Scientist: The target is an ASCH domain-containing protein from Streptomyces: MWPRIDGLRTLDLGVPGELRDRLNALVLAGRKRATAGLLEADYRAEGEEPETVGERLVLVGSDGQRVTEVVVESVDVMPLGSVPWDFARAEGEGDADLAEWRAGHIAYWESVGQAVDDGTAIVCVCFALAPPA

The starting design is a 64-residue minibinder: MRELLNKYGNEAWKILDEEGKLPKLYLYAWYIAITTARKYVESGNEDEDEVVEAIVEAIEEAEQ

Predicted structure:
């Protein structure tokens, strides 16, 4: 079960430390508007289901504290081999094309102990920074 | 063990960032950091300075 902050699920990007800080900075800059997760490893194994459209999520920092909130705009579950460039581009991580996006994500997932292939179910979540309260 | 690899990766990234050399493709750069750190630790090398320097060099080479 993922932690909740004020009753909201969290958005935990990368691993804590320098990587998370930089991914969070991309979100705060409005460049990163999407994230990809592993349906089985990141969701089902934790007893969680994919996000829903309109759901607010708390972006968390490397210290576990609230950074900001985002609102989910779309959720699509698909095989890794089917992820389209429009989604990969929305992640805003500087990839020049889909192949570069795939290579980086496969490598990252391997670095955290998750082997993937084209049939691996990916949760594609697009979001926007939430308006100030 | 993962905590140790993350420690080395974070220290190397700080050095690269301070020198203005951190690559834009963060996920791939992190993979290089962890893979390099794992290689050193699994070979029995626990000299932090040596491992961190190896990561810095590996990331710099990947950018060539």
């Amino acid at each position: 079960m993922w932690p909740r902050i004020d009753g909201l699920r969290t958005l935990d990007l990368g691993v804590p430390g320098e990587l998370r800080d930089r991914l969070n900075a991309l979100v705060l800059a409005g460049r990163k508007r999407a994230t990809a997760g592993l349906l089985e490893a990141d969701y089902r194994a934790e007893g969680e289901e994919p996000e829903t459209v309109g759901e607010r999520l708390v972006l968390v920092g490397s210290d576990g504290q609230r950074v900001t909130e985002v609102v989910v705009e779309s959720v699509d579950v698909m095989p890794l081999g089917s992820v389209p460039w429009d989604f990969a581009r929305a992640e805003g991580e500087g990839d020049a094309d889909l192949a570069e996006w795939r290579a980086g994500h496969i490598a990252y997932w391997e670095s955290v102990g998750q082997a993937v292939d084209d049939g691996t179910a990916i949760v594609c979540v697009c979001f926007a920074l939430a308006p100030p309260a | 063990m993962r905590e140790l690899l993350n420690k080395y990766g974070n220290e190397a990234w700080k050095i690269l960032d301070e020198e203005g050399k951190l690559p834009k493709l963060y996920l791939y750069a992190w993979y290089i950091a962890i893979t390099t750190a794992r290689k050193y630790v699994e070979s029995g090398n626990e000299d932090e300075d040596e491992v961190v320097e190896a990561i810095v060099e590996a990331i710099e080479e990947a950018e060539q």

Where do they meet?

Colleague: The binder's first helix lies against target Glu18 and Arg22. Its second covers target Val15, Leu19 and the helix from Gly104 to Ser111, while the connecting loop reaches target Gly94, Asp95 and Glu100. All structures and binding effects here are computed predictions, not measurements.

Scientist: Each candidate makes swaps in the incumbent, the best binder so far. What about Arg2→Glu, Leu25→Phe and Ile34→Thr?

Colleague: Arg2 hydrogen-bonds to the backbone of target Val112, Leu25 meets target Gly94, Asp95 and Glu100, and Ile34 touches target Ser111. The predicted effect is strongly negative, with no reliable placement of the binder. Glutamate cannot donate arginine's hydrogen bond, which may contribute.

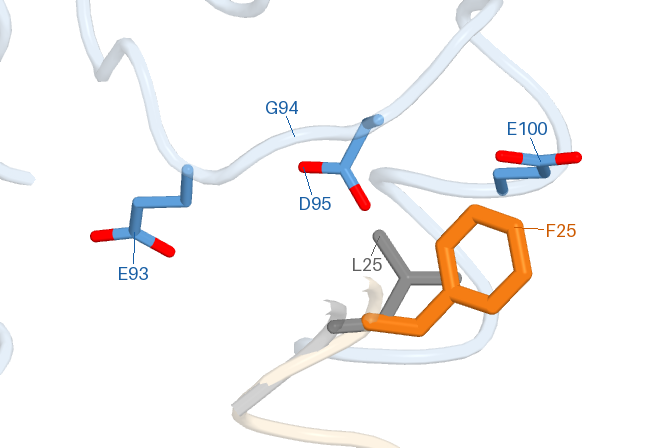
Leu25→Phe near target Gly94, Asp95 and Glu100, with the old side chain gray, the new orange and target residues blue. Each close-up shows one of several predicted models, with close polar atoms joined by dashes; a bond that most other predictions lack is treated as absent in the text.

Scientist: And Leu22→Ala, Leu25→Trp and Tyr31→Ile?

Colleague: Leu22 rests against target Arg22, Leu25 against the acidic patch around target Asp95, and Tyr31 against target Ala107. This is expected to hurt badly. No dependable complex emerges; shrinking one loop leucine while enlarging the other may spoil the fit.

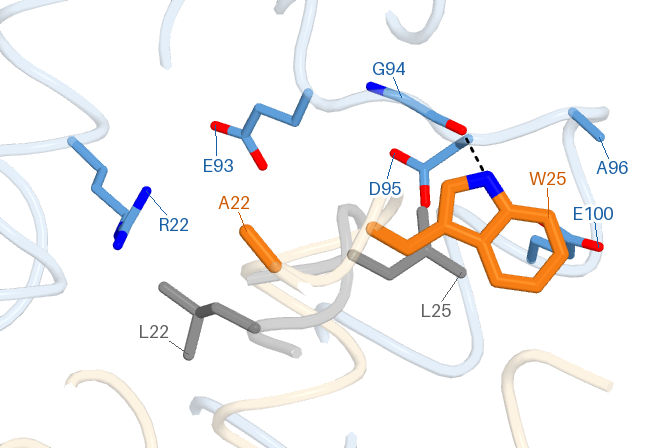
Leu25→Trp and Leu22→Ala near target Arg22, Asp95 and Glu100.

Scientist: What about Arg2→Tyr with Leu25→Arg?

Colleague: Arg2 holds target Val112, and Leu25 covers the acidic patch. The predicted effect is negative. Tyr2 still touches target Val112 but loses the hydrogen bond, and Arg25 only grazes target Glu100, though binder Leu27 gains target Gly104. Opposite charge alone apparently cannot replace the lost contacts.

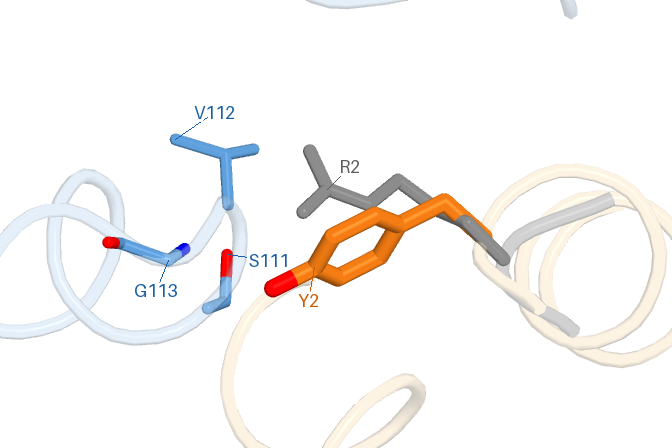
Arg2→Tyr beside target Ser111, Val112 and Gly113.

Scientist: How do Lys14→Glu, Leu22→Tyr and Arg38→Ala fare?

Colleague: Lys14 touches target Glu18, Leu22 meets target Arg22, and Arg38 skims target Ser111. The predicted effect is sharply negative, leaving the binder's position uncertain. Glu14 might repel target Glu18, but that swap isn't isolated.

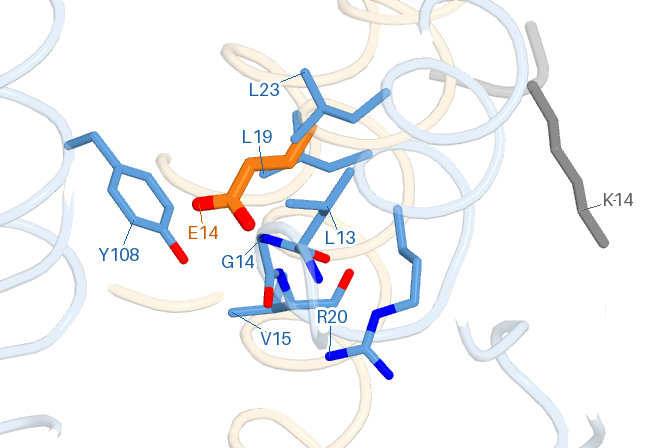
Lys14→Glu overlaid on the incumbent's pose, with target Val15, Leu19 and Arg20.

Scientist: And Trp13→Phe, Tyr28→Arg and Ile34→Lys?

Colleague: Trp13 spans target Glu18, Leu19 and Arg22; Tyr28 covers target Gly104 and Ala107; Ile34 meets target Ser111. These swaps are expected to hurt greatly. No trustworthy arrangement appears, perhaps because two new charges face a largely uncharged surface.

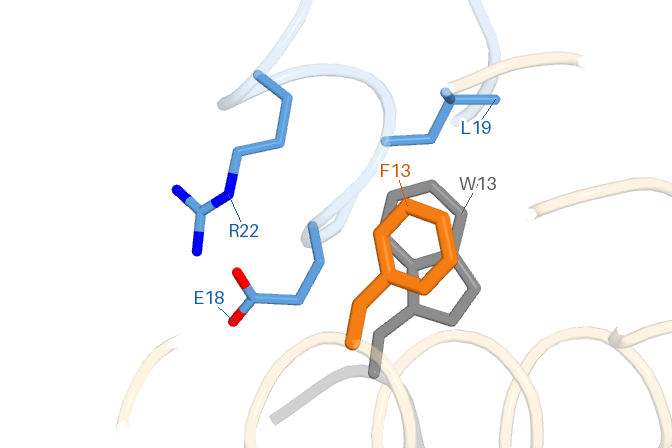
Trp13→Phe beside target Glu18, Leu19 and Arg22.

Scientist: What about Leu22→His with Arg38→Glu?

Colleague: Leu22 lies along target Arg22, and Arg38 brushes target Ser111. The predicted effect is strongly negative, with the docking unresolved. Polar histidine may suit arginine's hydrocarbon stem less well, though the charge reversal could also matter.

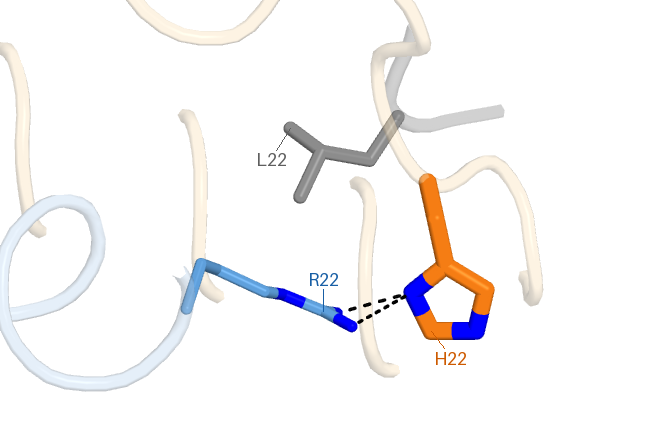
Leu22→His beside target Arg22.

Scientist: Suppose the swaps are Trp13→Leu, Trp30→Ile and Tyr31→Glu?

Colleague: Trp13 contacts target Glu18, Leu19 and Arg22; Trp30 nestles against target Val15, Leu19 and Tyr108; Tyr31 meets target Ala107. This is expected to hurt severely. The binder has no convincing placement, plausibly because removing three aromatic side chains strips away much of its nonpolar face.

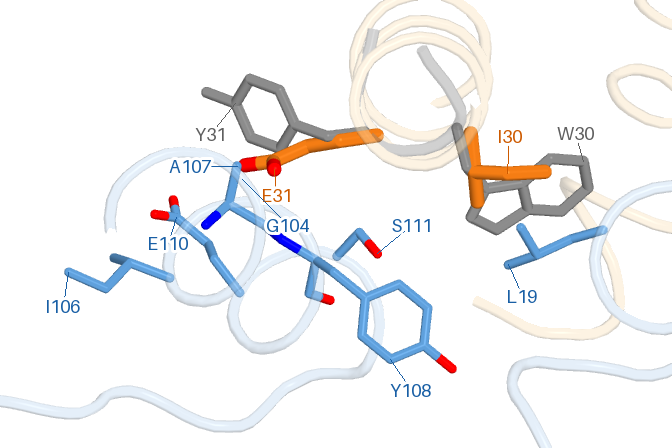
Trp30→Ile and Tyr31→Glu overlaid on the incumbent's pose, near target Leu19, Ala107 and Tyr108.

Scientist: And Lys14→Gln, Leu22→Phe and Leu27→Phe?

Colleague: Lys14 meets target Glu18, Leu22 meets target Arg22, and Leu27 sits among target Leu19, His105 and Tyr108. The predicted effect is negative. Those contacts persist, and Phe27 adds target Leu23, Glu93 and Gly104. However, binder Trp13 loses target Arg22 and binder Leu25 loses target Asp95, so the added bulk may displace its neighbors.

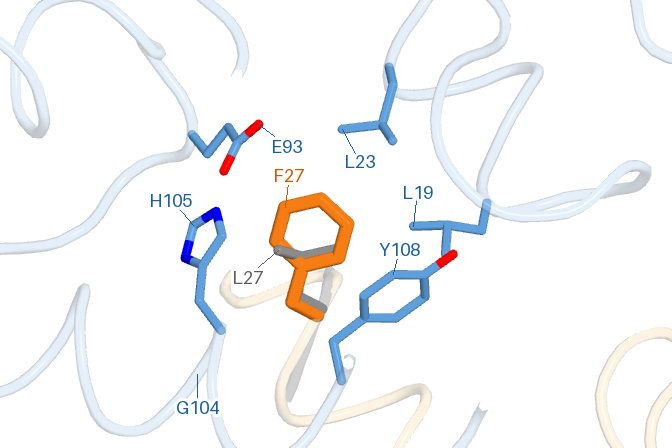
Leu27→Phe among target Leu19, Leu23, His105 and Tyr108.

Scientist: What happens with Asp17→Gly and Tyr26→Leu?

Colleague: Asp17 forms a salt bridge with target Arg22, and Tyr26 touches target Arg22 and Leu26. A large negative effect is predicted, without a credible complex. Glycine cannot make the bridge and may loosen the helix, while leucine offers less surface than tyrosine.

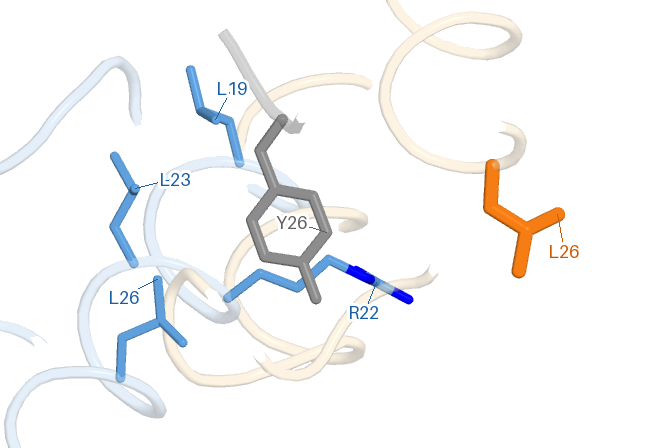
Tyr26→Leu overlaid on the incumbent's pose, near target Arg22 and Leu26.

Scientist: How about Leu22→Phe with Leu25→Met?

Colleague: These leucines meet target Arg22 and the acidic patch, respectively. The pair is expected to hurt. Phe22 adds target Glu18, but Met25 keeps only target Glu100. Binder Trp13 loses target Arg22 in both candidates with Phe22, suggesting that the ring crowds it.

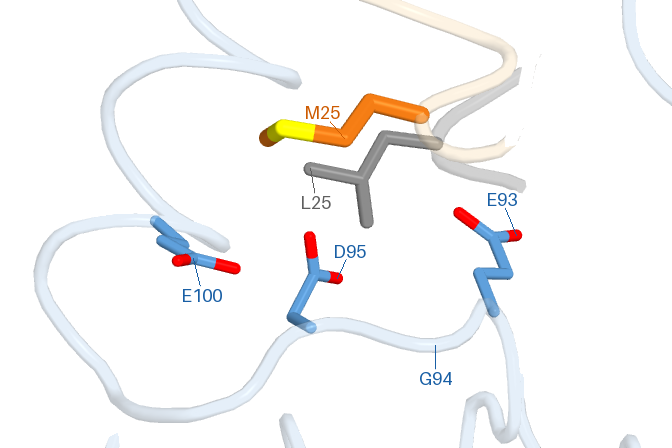
Leu25→Met near target Gly94, Asp95 and Glu100.

Scientist: And Leu25→Lys with Asn45→Lys?

Colleague: Leu25 covers the acidic patch, while Asn45, in another loop, has no lasting target contact. The predicted effect is strongly negative, and no clear binding arrangement emerges. As with arginine, positive charge seems a poor substitute for leucine's fit, although Lys45 may contribute.

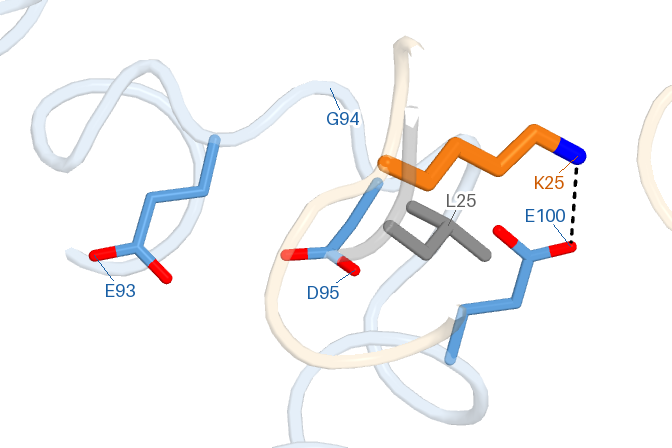
Leu25→Lys near target Glu93, Asp95 and Glu100.

Scientist: What about Asp17→Glu, Glu18→Lys and Tyr28→Ile?

Colleague: Asp17 bridges to target Arg22, the binder's own Glu18 has no regular target partner, and Tyr28 covers target Gly104 and Ala107. The predicted effect is positive, making this the incumbent. Glu17 keeps the bridge despite approaching the like-charged target Glu18, and Lys18 stays unengaged. Ile28 retains only target Gly104, which binder Leu27 now reaches too. The smaller side chain may let the helix settle closer, but no swap earns sole credit.

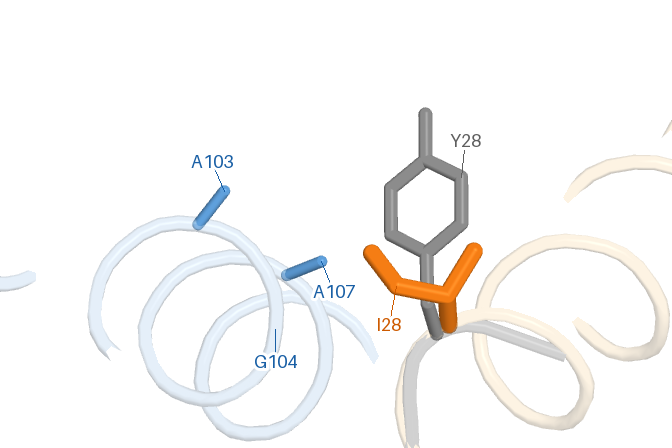
Tyr28→Ile beside target Ala103, Gly104 and Ala107.

Scientist: And Leu25→Ile, Tyr26→Val and Ile34→Val?

Colleague: Leu25 meets the acidic patch, Tyr26 touches target Arg22 and Leu26, and Ile34 touches target Ser111. This is expected to hurt badly. The binder cannot be placed reliably; shorter or differently branched side chains may leave gaps.

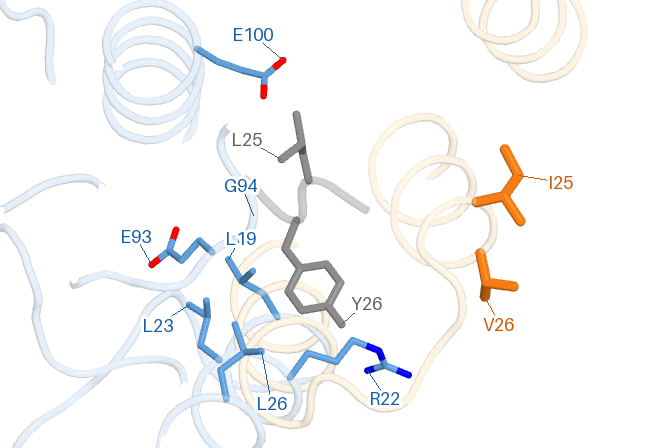
Leu25→Ile and Tyr26→Val overlaid on the incumbent's pose, near target Arg22, Leu26 and Glu100.

Scientist: How do Trp13→Phe and Thr35→Val fare?

Colleague: Trp13 spans target Glu18, Leu19 and Arg22; Thr35, in the second helix, has no persistent target contact. The pair is expected to help, and both carry forward. Phe13 touches only target Glu18 and Val35 gains no partner, so contacts don't explain the improvement. The earlier setback involving Phe13 may have come from its companion swaps.

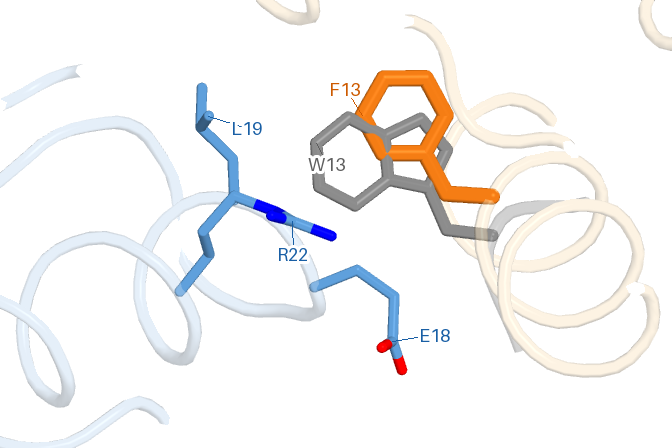
Trp13→Phe near target Glu18, Leu19 and Arg22.

Scientist: What about Lys14→Arg, Tyr26→Arg and Ile34→Tyr?

Colleague: In this incumbent, Lys14 meets target Glu18, Tyr26 lies against target Leu19, Arg22 and Leu23, and Ile34 meets target Ser111. The predicted effect is strongly negative, with no settled docking. Arg26 would put positive charge beside a target arginine and two leucines, a plausible mismatch.

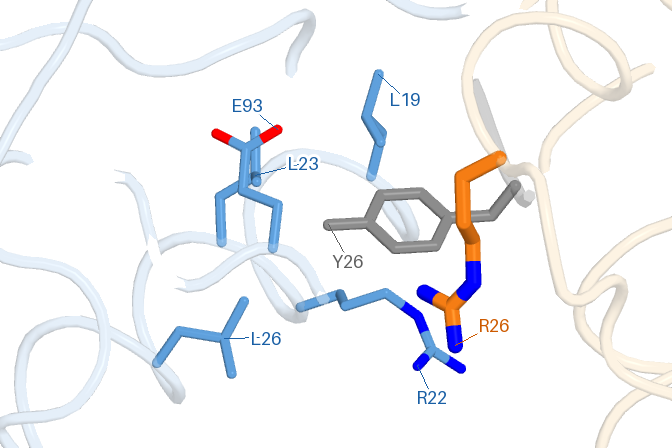
Tyr26→Arg overlaid on the incumbent's pose, near target Leu19, Arg22 and Leu23.

Scientist: And Asn10→Asp, Leu25→Gly and Ala29→Gly?

Colleague: Asn10 hydrogen-bonds to the backbone of target Pro16 and Glu18 and touches target Gly17. Leu25 here meets target Glu100, and Ala29 has no stable target contact. These swaps are expected to hurt greatly. Asp10 engages only target Glu18, keeping that hydrogen bond, and Gly25 just grazes target Glu93. Binder Tyr26 gains target Leu26, while binder Tyr31 loses target Glu110. Aspartate's lack of a hydrogen-bond donor and the glycines' flexibility could both contribute.

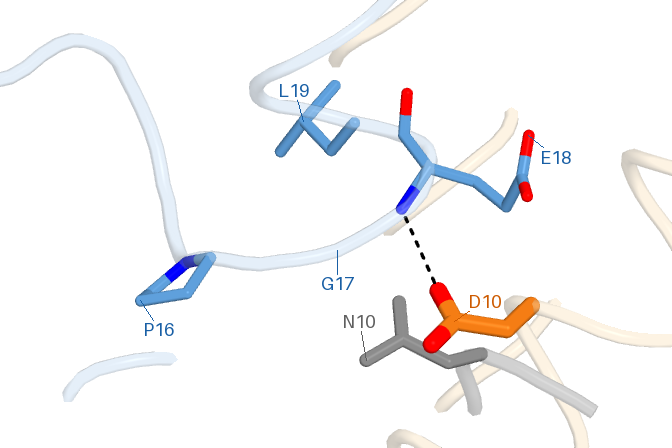
Asn10→Asp beside target Pro16, Gly17 and Glu18.

Scientist: What happens with Gly9→Ala, Glu17→Asp and Glu60→Val?

Colleague: Gly9 and Glu60, in the first and third helices, lack consistent target contacts. Glu17 bridges to target Arg22 but sits near target Glu18. The predicted effect is positive, and all three are kept. Asp17 retains the bridge, rests against that arginine and avoids the close like charge. Ala9 and Val60 gain no target partners. Less repulsion and a steadier first helix are possible reasons.

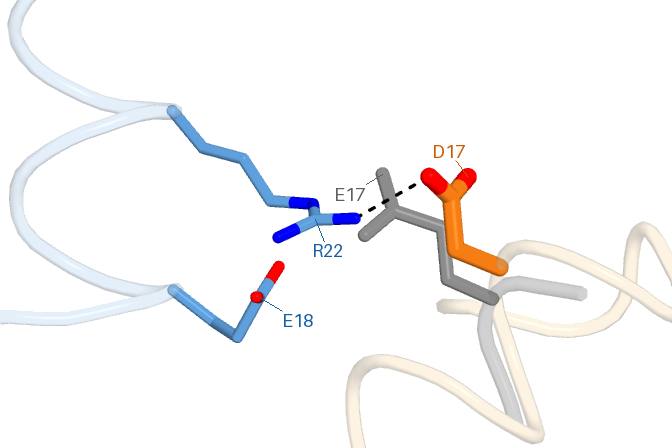
Glu17→Asp beside target Glu18 and Arg22.

Scientist: Which design is best overall?

Colleague: That last candidate, predicted to be far better than the start. It carries Gly9→Ala, Trp13→Phe, Glu18→Lys, Tyr28→Ile, Thr35→Val and Glu60→Val, with Asp17 restored: MRELLNKYANEAFKILDKEGKLPKLYLIAWYIAIVTARKYVESGNEDEDEVVEAIVEAIVEAEQ

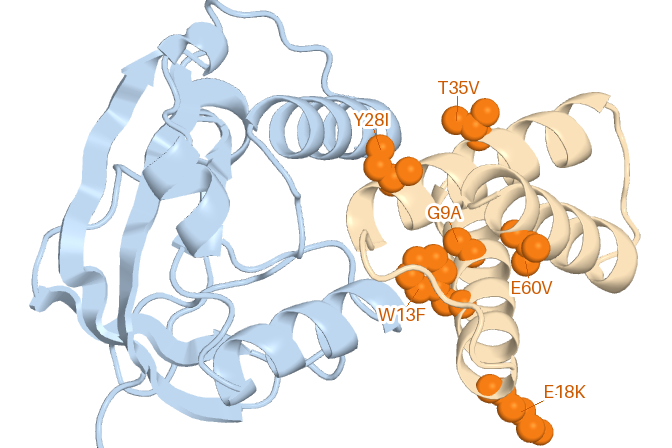
The final complex, target pale blue and binder pale orange, with side chains that differ from the start as orange spheres.

Scientist: So what does this target want from a binder?

Colleague: The predictions favor a nonpolar center, with binder Leu27 and Trp30 against target Leu19 and Tyr108, and binder Ile28, Tyr31 and Ile34 following the target helix from Gly104 to Ser111. Around target Arg22, they favor a short acid at binder position 17, leucine at 22 and tyrosine at 26. Binder Leu25 suits the acidic patch despite being uncharged. At the edges, binder Arg2 and Asn10 supply hydrogen bonds to the target backbone, while binder Phe13 and Lys14 flank target Glu18.

They disfavor positive charge at binder positions 25 and 26, extra bulk at 22 and 27, new glycines in helices, and wholesale loss of aromatics. Every candidate replacing binder Leu22, Leu25, Tyr26 or Ile34 is predicted to be worse, though swaps always come in groups, so each preference remains an inference.